# A two-helix minibinder against a Leptospira protein

The starting design was a 72-residue minibinder that laid two helices against its target, a recombinase zinc beta ribbon domain-containing protein from Leptospira.

Target sequence: MLGTTYTLHLFFASIKRRRVKMEKTNETITVRIPRIAEHNGFSEFLADYTISNKCPKCGAKRAVKRWQDYSYDGSKKLLCDRWDNECGHYDNYESIRNEVKKDDFDKLTRMVDEARFKLSSELGREPSLQEITERLEAEGLIPPINEGVHV

Starting design: NNKSRNSILAHQKLPEAVEVKKKILRAEKALAEVIAAGDDDAEEKAARLEARLDKLKQKAIDIIDFFRKMFQ

Modelled complex:
């Protein structure tokens, strides 16, 4: 981990705010597509998703040819990324979101394992999963019990 | 109280995430070994492991969706 602690709170905040530009890498690409709305699949906003530059089905470089086009969310036109893959395999927007969610899952479990390691050092024994979870919650690293702020 | 309910659910979901990750790693290792061995039944064994991996990866997605909703 870079010197900055990447807490679960910051991790989940970063998932929500995926408009941060990435200045690298030649191994990934960033695409702007509709963010699926929580309650019905409609999106009110766009989100940037960073994914591998290789097709998950065959490993060929993907999205070499890219352009922007309109997609509709209700009556609202959204200017979204579209692309072709030379391998012929198709990337739909839902598969892109699922790919990023799988990466987020891996990051989550890595953060839990890092917390386990720190707690083990403090205790001088292997902590239980319940002890790890309670530590994360007591430190404010697990989100608040309520999912959001009431309007 | 919604605060107590969500805390209980989070306590359940984190252990589930750890267990799902362990199962994914074991299945991925088993798949690589089946492919490397190249036995006569490798295709059938690989198909079963790939199906198991698909189910486990869907569970991982569901877990992330649970946590994502907690931040909305």
């Amino acid at each position: 981990m870079l010197g900055t602690t990447y807490t679960l709170h910051l991790f989940f905040a970063s998932i929500k705010r995926r408009r941060v530009k990435m200045e690298k890498t030649n191994e990934t690409i960033t695409v702007r597509i509709p963010r699926i709305a929580e309650h019905n699949g409609f999106s009110e906003f766009l989100a940037d998703y960073t994914i591998s530059n290789k097709c998950p089905k065959c490993g060929a470089k993907r999205a070499v040819k890219r352009w922007q086009d309109y997609s509709y969310d209700g009556s609202k036109k959204l200017l979204c990324d579209r692309w072709d893959n030379e391998c012929g395999h198709y990337d739909n927007y839902e598969s892109i979101r699922n790919e990023v969610k799988k990466d987020d899952f891996d990051k989550l479990t890595r953060m839990v394992d890092e917390a386990r390691f720190k707690l083990s050092s403090e205790l001088g024994r292997e902590p239980s999963l319940q002890e790890i979870t309670e530590r994360l919650e007591a430190e404010g690293l697990i989100p608040p019990i309520n999912e959001g702020v009431h309007v | 109280n919604n605060k107590s309910r969500n805390s209980i659910l989070a306590h359940q979901k984190l252990p589930e995430a750890v267990e799902v990750k362990k199962k994914i790693l074991r299945a991925e290792k088993a798949l690589a070994e089946v492919i490397a061995a190249g036995d006569d039944d490798a295709e059938e064994k690989a198909a079963r492991l790939e199906a198991r991996l698909d189910k486990l990866k869907q569970k991982a997605i569901d877990i992330i969706d649970f946590f994502r909703k907690m931040f909305q």

All structures and binding outcomes here were computed, not measured.

The interface centred on target F105, surrounded by binder A17, V20 and K21 from helix 1 and A60, I63 and I64 from helix 2. Salt bridges joined binder K21 to target D106 and binder D65 to target K101. The beginning of helix 1 lay beside the target loop from I142 to N146, while binder F67 and F71, near the end of helix 2, met target F12.

Each mutant was built on the working design, meaning the best so far, and compared with it.

## The beginning of helix 1

Against the starting design, K to L at position 3 with S to L at position 7 likely tied on predicted binding. Position 3 had no lasting contact with either side chain. Binder S7 had hydrogen-bonded to target E137 and touched I145, whereas leucine lay against target P143 and I145. Trading a polar bond for a greasy contact may have come out even, and the start remained the working design.

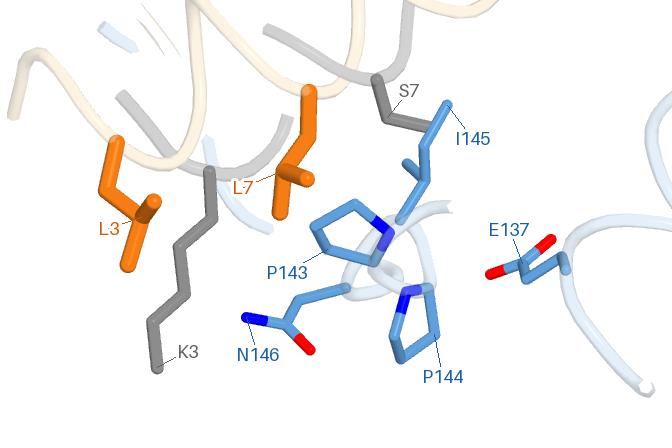
S to L at position 7 and K to L at position 3, with old side chains gray, new ones orange, and target residues including E137, P143 and I145 blue. In every panel, a dashed line is a polar contact in that particular model; the text goes by what most predictions agree on, which may be fewer bonds.

Next came K to R at position 3, which tended to leave modelled binding alone. Arginine kept the positive charge and only grazed target N146, apparently too little to matter. It was not kept.

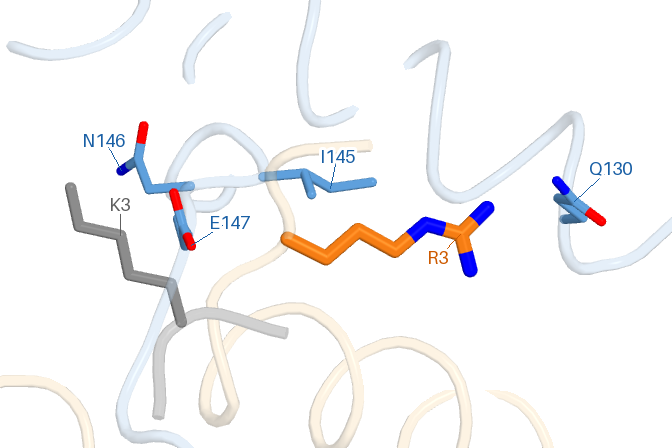
K to R at position 3 near target I145 and N146, with the old binder overlaid on the new pose.

## The helix faces around target F105

Combining K to A at position 3, I to Y at position 24, I to N at position 64 and F to L at position 71 gave a large loss in predicted affinity. The mutant could not be placed reliably on the target, leaving only the old contacts as clues. Binder I24 had brushed target F105, I64 had nestled among target K101, D104 and F105, and F71 had met target H9 and F12. A polar asparagine in that central spot was a plausible culprit, though its effect was not isolated.

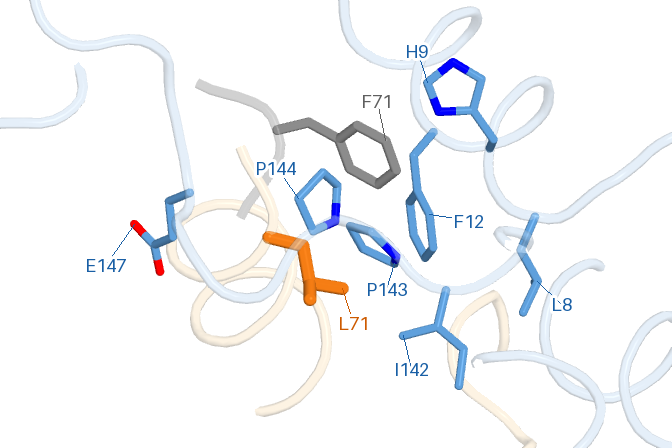
F to L at position 71 near target H9 and F12, with the mutant overlaid on the earlier pose.

Against the working design, A to V at position 60 likely lost on predicted binding. The small alanine on helix 2 had sat against target F105. Valine also reached target K102, but the binder shifted, and its K21 lost the salt bridge to target D106 while gaining a hydrogen bond to T109. The branched side chain probably needed more room than the site offered, so extra contacts did not mean a better fit.

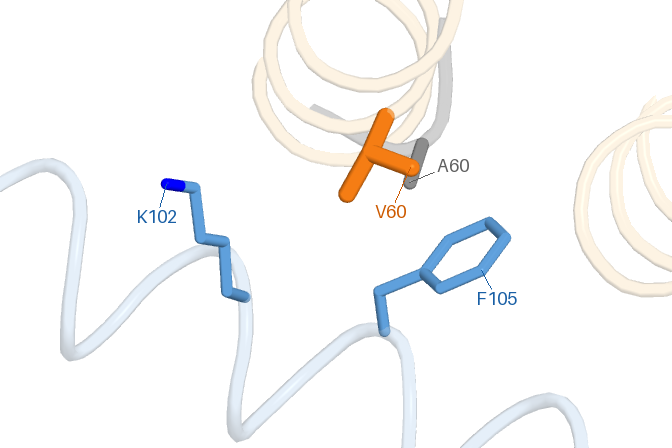
A to V at position 60, with target K102 and F105.

Another mutant paired I to N at position 64 with F to G at position 66, which tended to worsen computed binding sharply. No dependable pose emerged. Asparagine removed the hydrophobic side chain beside target F105. Binder F66 had made no steady contact, but glycine is flexible and may have loosened helix 2. Either mutation could have contributed.

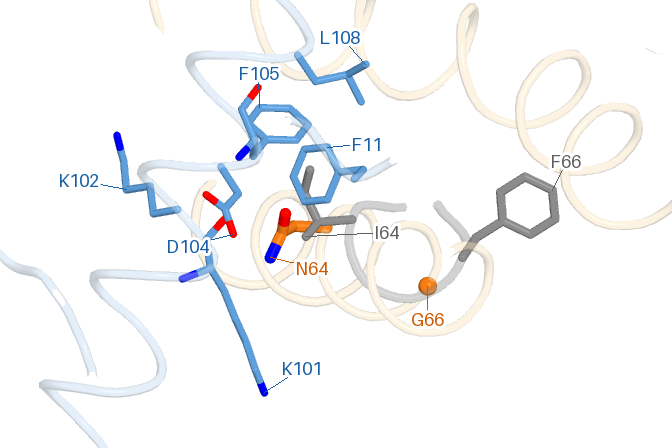
I to N at position 64 and F to G at position 66, with target K101, D104 and F105.

For A to G at position 17 with F to Y at position 67, the prediction was a large loss in affinity. The bound arrangement was uncertain. Binder A17 had offered target F105 a methyl group, which glycine lacks. Binder F67 had rested against target F12 and L108, an oily setting where tyrosine's hydroxyl might have found no partner.

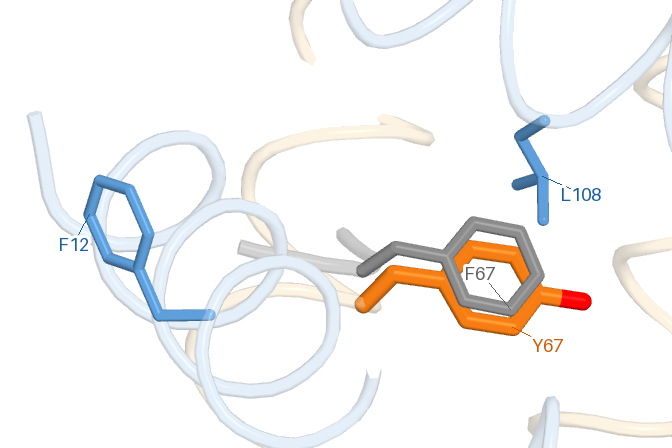
F to Y at position 67, with target F12 and L108.

Against the working design, V to W at position 20, I to A at position 64, F to W at position 67 and M to K at position 70 together likely lost heavily on predicted binding. There was no trustworthy pose to inspect. Binder V20 and I64 had flanked target F105, F67 had touched target F12 and L108, and M70 had no regular partner. Tryptophans could have crowded this hydrophobic face while alanine left a hole in it.

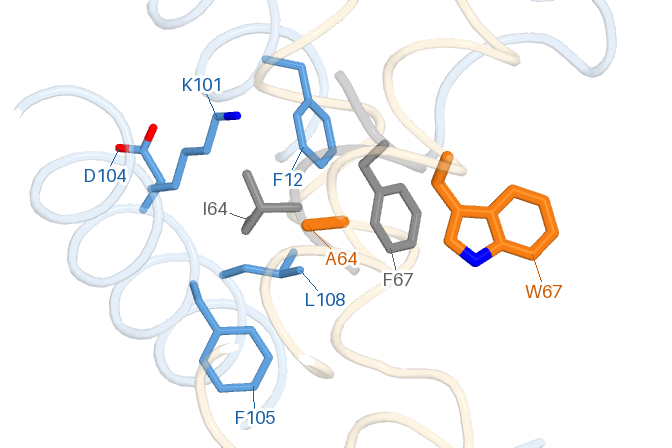
I to A at position 64 and F to W at position 67 near target F12, F105 and L108, overlaid on the earlier pose.

Then came R to F at position 5, L to Y at position 14, K to H at position 21 and A to R at position 60, which together tended to make modelled binding far worse. The mutant found no convincing placement. Binder R5 had no steady contact, but L14 had fitted among target L108, T133 and I142. Larger residues at 14 and 60 may have been hard to accommodate, and the shorter, mostly neutral histidine was unlikely to preserve the salt bridge to target D106.

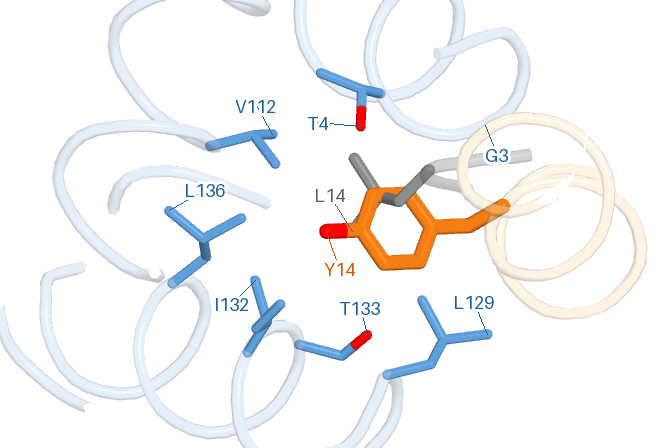
L to Y at position 14, with target V112, L129, T133 and L136.

## The end of helix 2 and its neighbours

With A to L at position 17 and F to M at position 71, the computed result was a large loss in affinity. The pose was again unresolved. Leucine may have been too bulky where alanine had met target F105, while methionine removed the ring beside target H9 and F12. This pair could not separate those effects, and the start was still the working design.

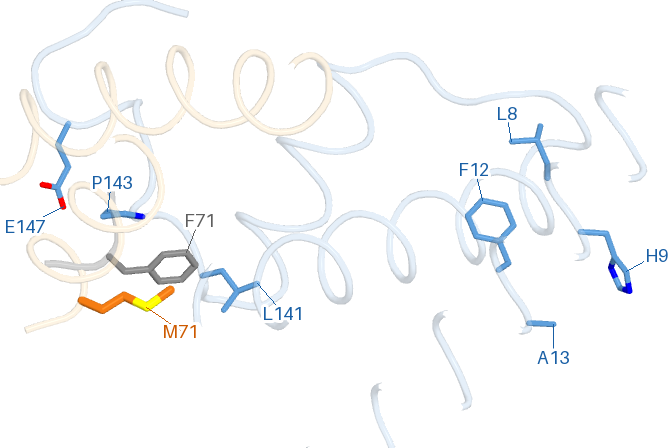
F to M at position 71, with target L8, H9, F12 and P143.

Against the working design, F to Y at position 71 likely won on predicted binding. Tyrosine kept phenylalanine's contacts with target H9 and F12 and also reached P143. The slightly longer side chain seemed to span the gap between the target's N-terminal stretch and its proline-containing loop. This mutant became the working design.

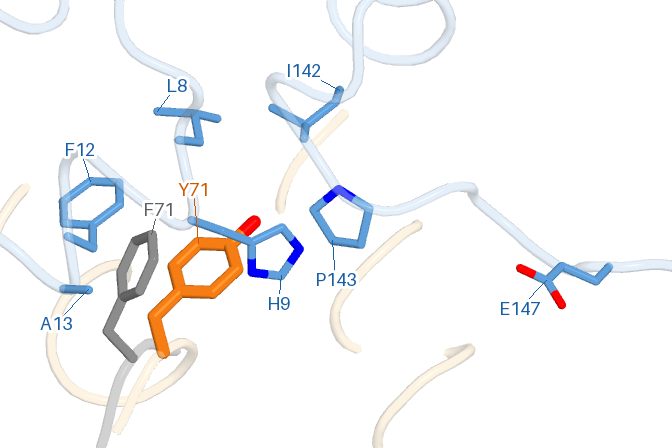
F to Y at position 71, with target H9, F12 and P143.

The following mutant carried Y to F at position 71 and Q to N at position 72, which tended to worsen predicted binding. Restoring phenylalanine gave up target P143. At the binder's tail, Q72 had only skimmed target E38, whereas asparagine hydrogen-bonded to target K16. That new bond apparently failed to offset the reversal at 71, so the working design kept its tyrosine.

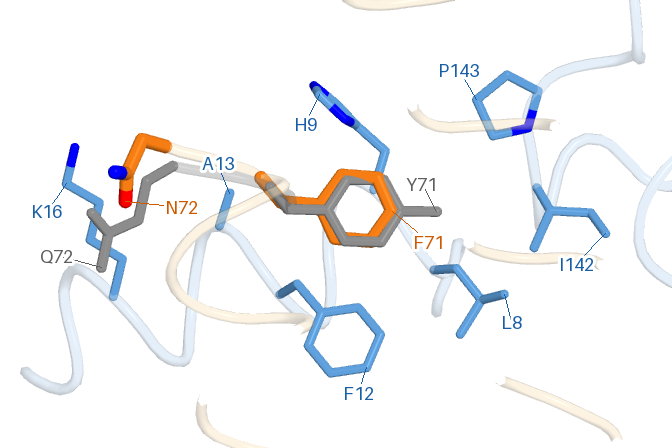
Y to F at position 71 and Q to N at position 72, with target F12, K16 and P143.

For A to G at position 17, K to A at position 21, F to M at position 67 and R to K at position 68, the calculation gave a large loss in affinity. No reliable pose was available to explain it. Alanine could not have kept binder K21's salt bridge to target D106, and glycine took more surface away from target F105. In the working design, binder R68 had paired with target D104 and F67 had met target F12 and L108, so both helices may have lost their grip.

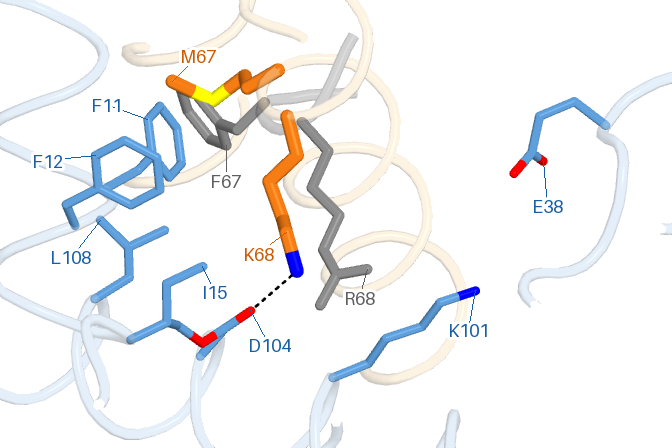
R to K at position 68 and F to M at position 67, with target F12, K101, D104 and L108.

Against the working design, S to N at position 4, S to A at position 7, A to I at position 10 and Y to M at position 71 together likely won on predicted binding. Binder N4 hydrogen-bonded to the backbone of target N146, a residue that serine had hardly reached. Binder A7 gave up a hydrogen bond to the backbone of target P144 but lay against P143 and I145. Binder I10 met target P143, where alanine had made no steady contact.

Binder M71 also touched that proline, exchanging target H9 and F12 for L8 and F11. The loop thus acquired a more hydrophobic cradle, a plausible benefit, although no single mutation could take the credit. All four were carried forward.

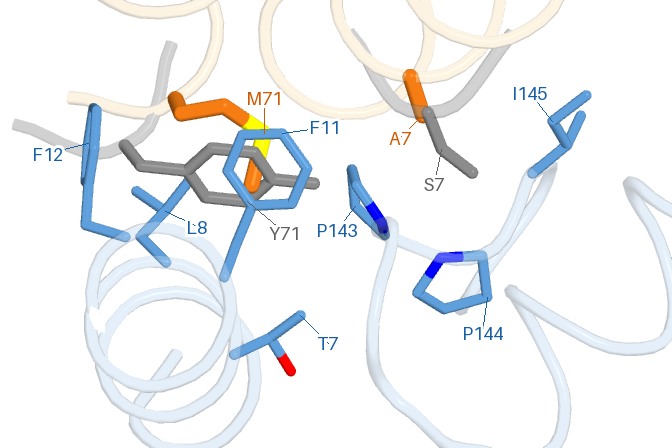
Y to M at position 71 and S to A at position 7, with target L8, F11, P143 and I145.

## From target K102 toward the binder's turn

Next were A to V at position 32 and K to D at position 57, which tended to improve computed binding. Position 32, on helix 1, had no stable contact before or after. On helix 2, binder K57 had just brushed target K102, placing positive charges near each other, whereas aspartate formed a salt bridge with it. The charge reversal was the likelier explanation, though it was not tested alone. Both mutations entered the working design.

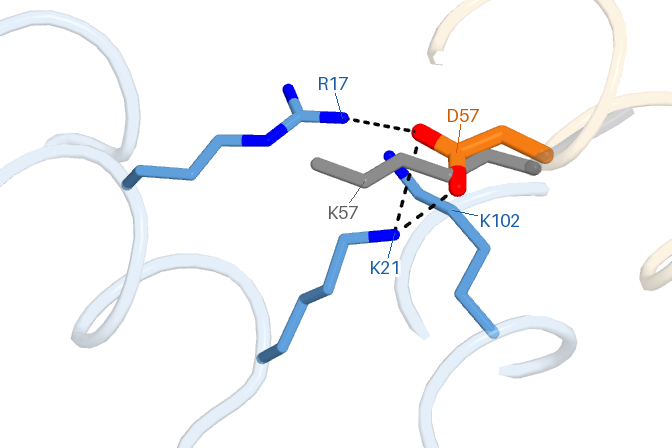
K to D at position 57 with target R17, K21 and K102, the old binder overlaid on the new pose.

For L to W at position 53, the prediction was essentially no change in affinity. The binder shifted, but neither residue at this helix 2 position engaged the target consistently. The large ring seemed to have nothing to hold, and leucine stayed.

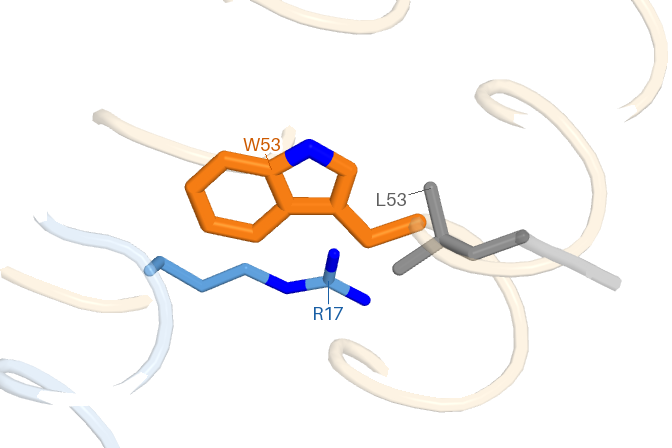
L to W at position 53, with target R17.

Against the working design, I to M at position 35 likely tied on predicted binding. This swapped one hydrophobic residue for another late in helix 1, where neither had a lasting target contact. It was not adopted.

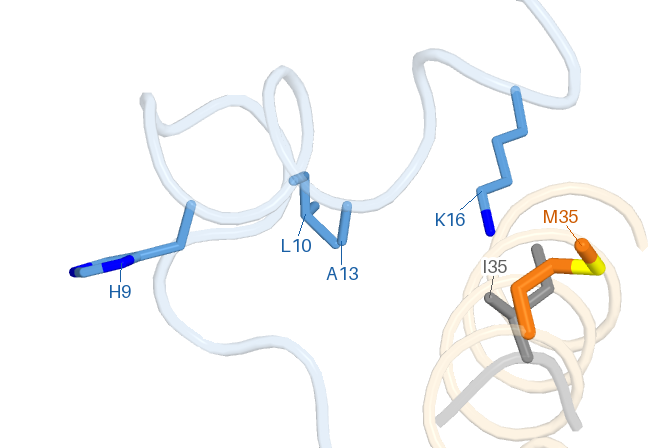
I to M at position 35, with target H9, L10, A13 and K16.

Another mutant combined E to D at position 50, L to F at position 53, A to R at position 60 and I to L at position 63, which tended to worsen modelled binding. Positions 50 and 53 remained without steady contacts, and position 63 still touched target F105. Binder R60 kept alanine's contact with F105 and formed a salt bridge with target D106, but sat close to the positive target K102. The pose shifted, and binder K21 lost both target F105 and its own bridge to D106. As with valine, a larger residue at 60 seemed to disturb its neighbours, and the mutant was set aside.

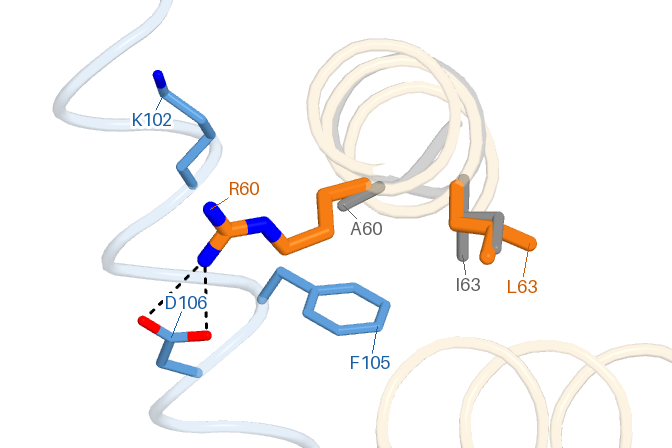
A to R at position 60 and I to L at position 63, with target K102, F105 and D106.

## What this target wants from a binder

The best design carried S to N at position 4, S to A at position 7, A to I at position 10, A to V at position 32, K to D at position 57 and F to M at position 71. It was predicted to bind far better than the start, with a confidently modelled interface.

Final design: NNKNRNAILIHQKLPEAVEVKKKILRAEKALVEVIAAGDDDAEEKAARLEARLDKLDQKAIDIIDFFRKMMQ

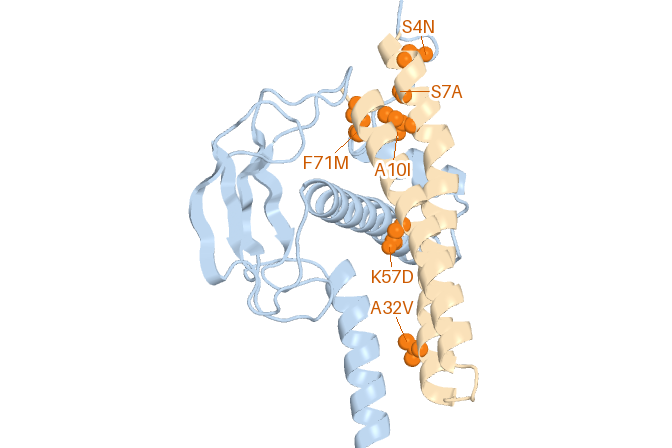
The final complex, with the target pale blue, the binder pale orange, and side chains that differ from the start as orange spheres.

The predictions favored a snug hydrophobic face around target F105, built from binder V20, I63, I64 and a small A60, with F67 covering target L108 nearby. Around it they favored complementary charges: binder K21 opposite target D106, D57 opposite target K102, D65 opposite target K101, and R68 opposite target D104.

Along the target's I142 to N146 loop, the preferred combination was nonpolar binder A7, I10, L14 and M71, with N4 and H11 hydrogen-bonding to the loop's backbone. At position 71, both tyrosine and methionine reached target P143 in designs predicted to improve.

The predictions argued against enlarging binder position 60. Mutants that altered binder A17, K21, I64 or F67 also fared badly, though always with other mutations present. Swaps at positions with little target contact, such as 3, 35 and 53, offered no predicted gain on their own.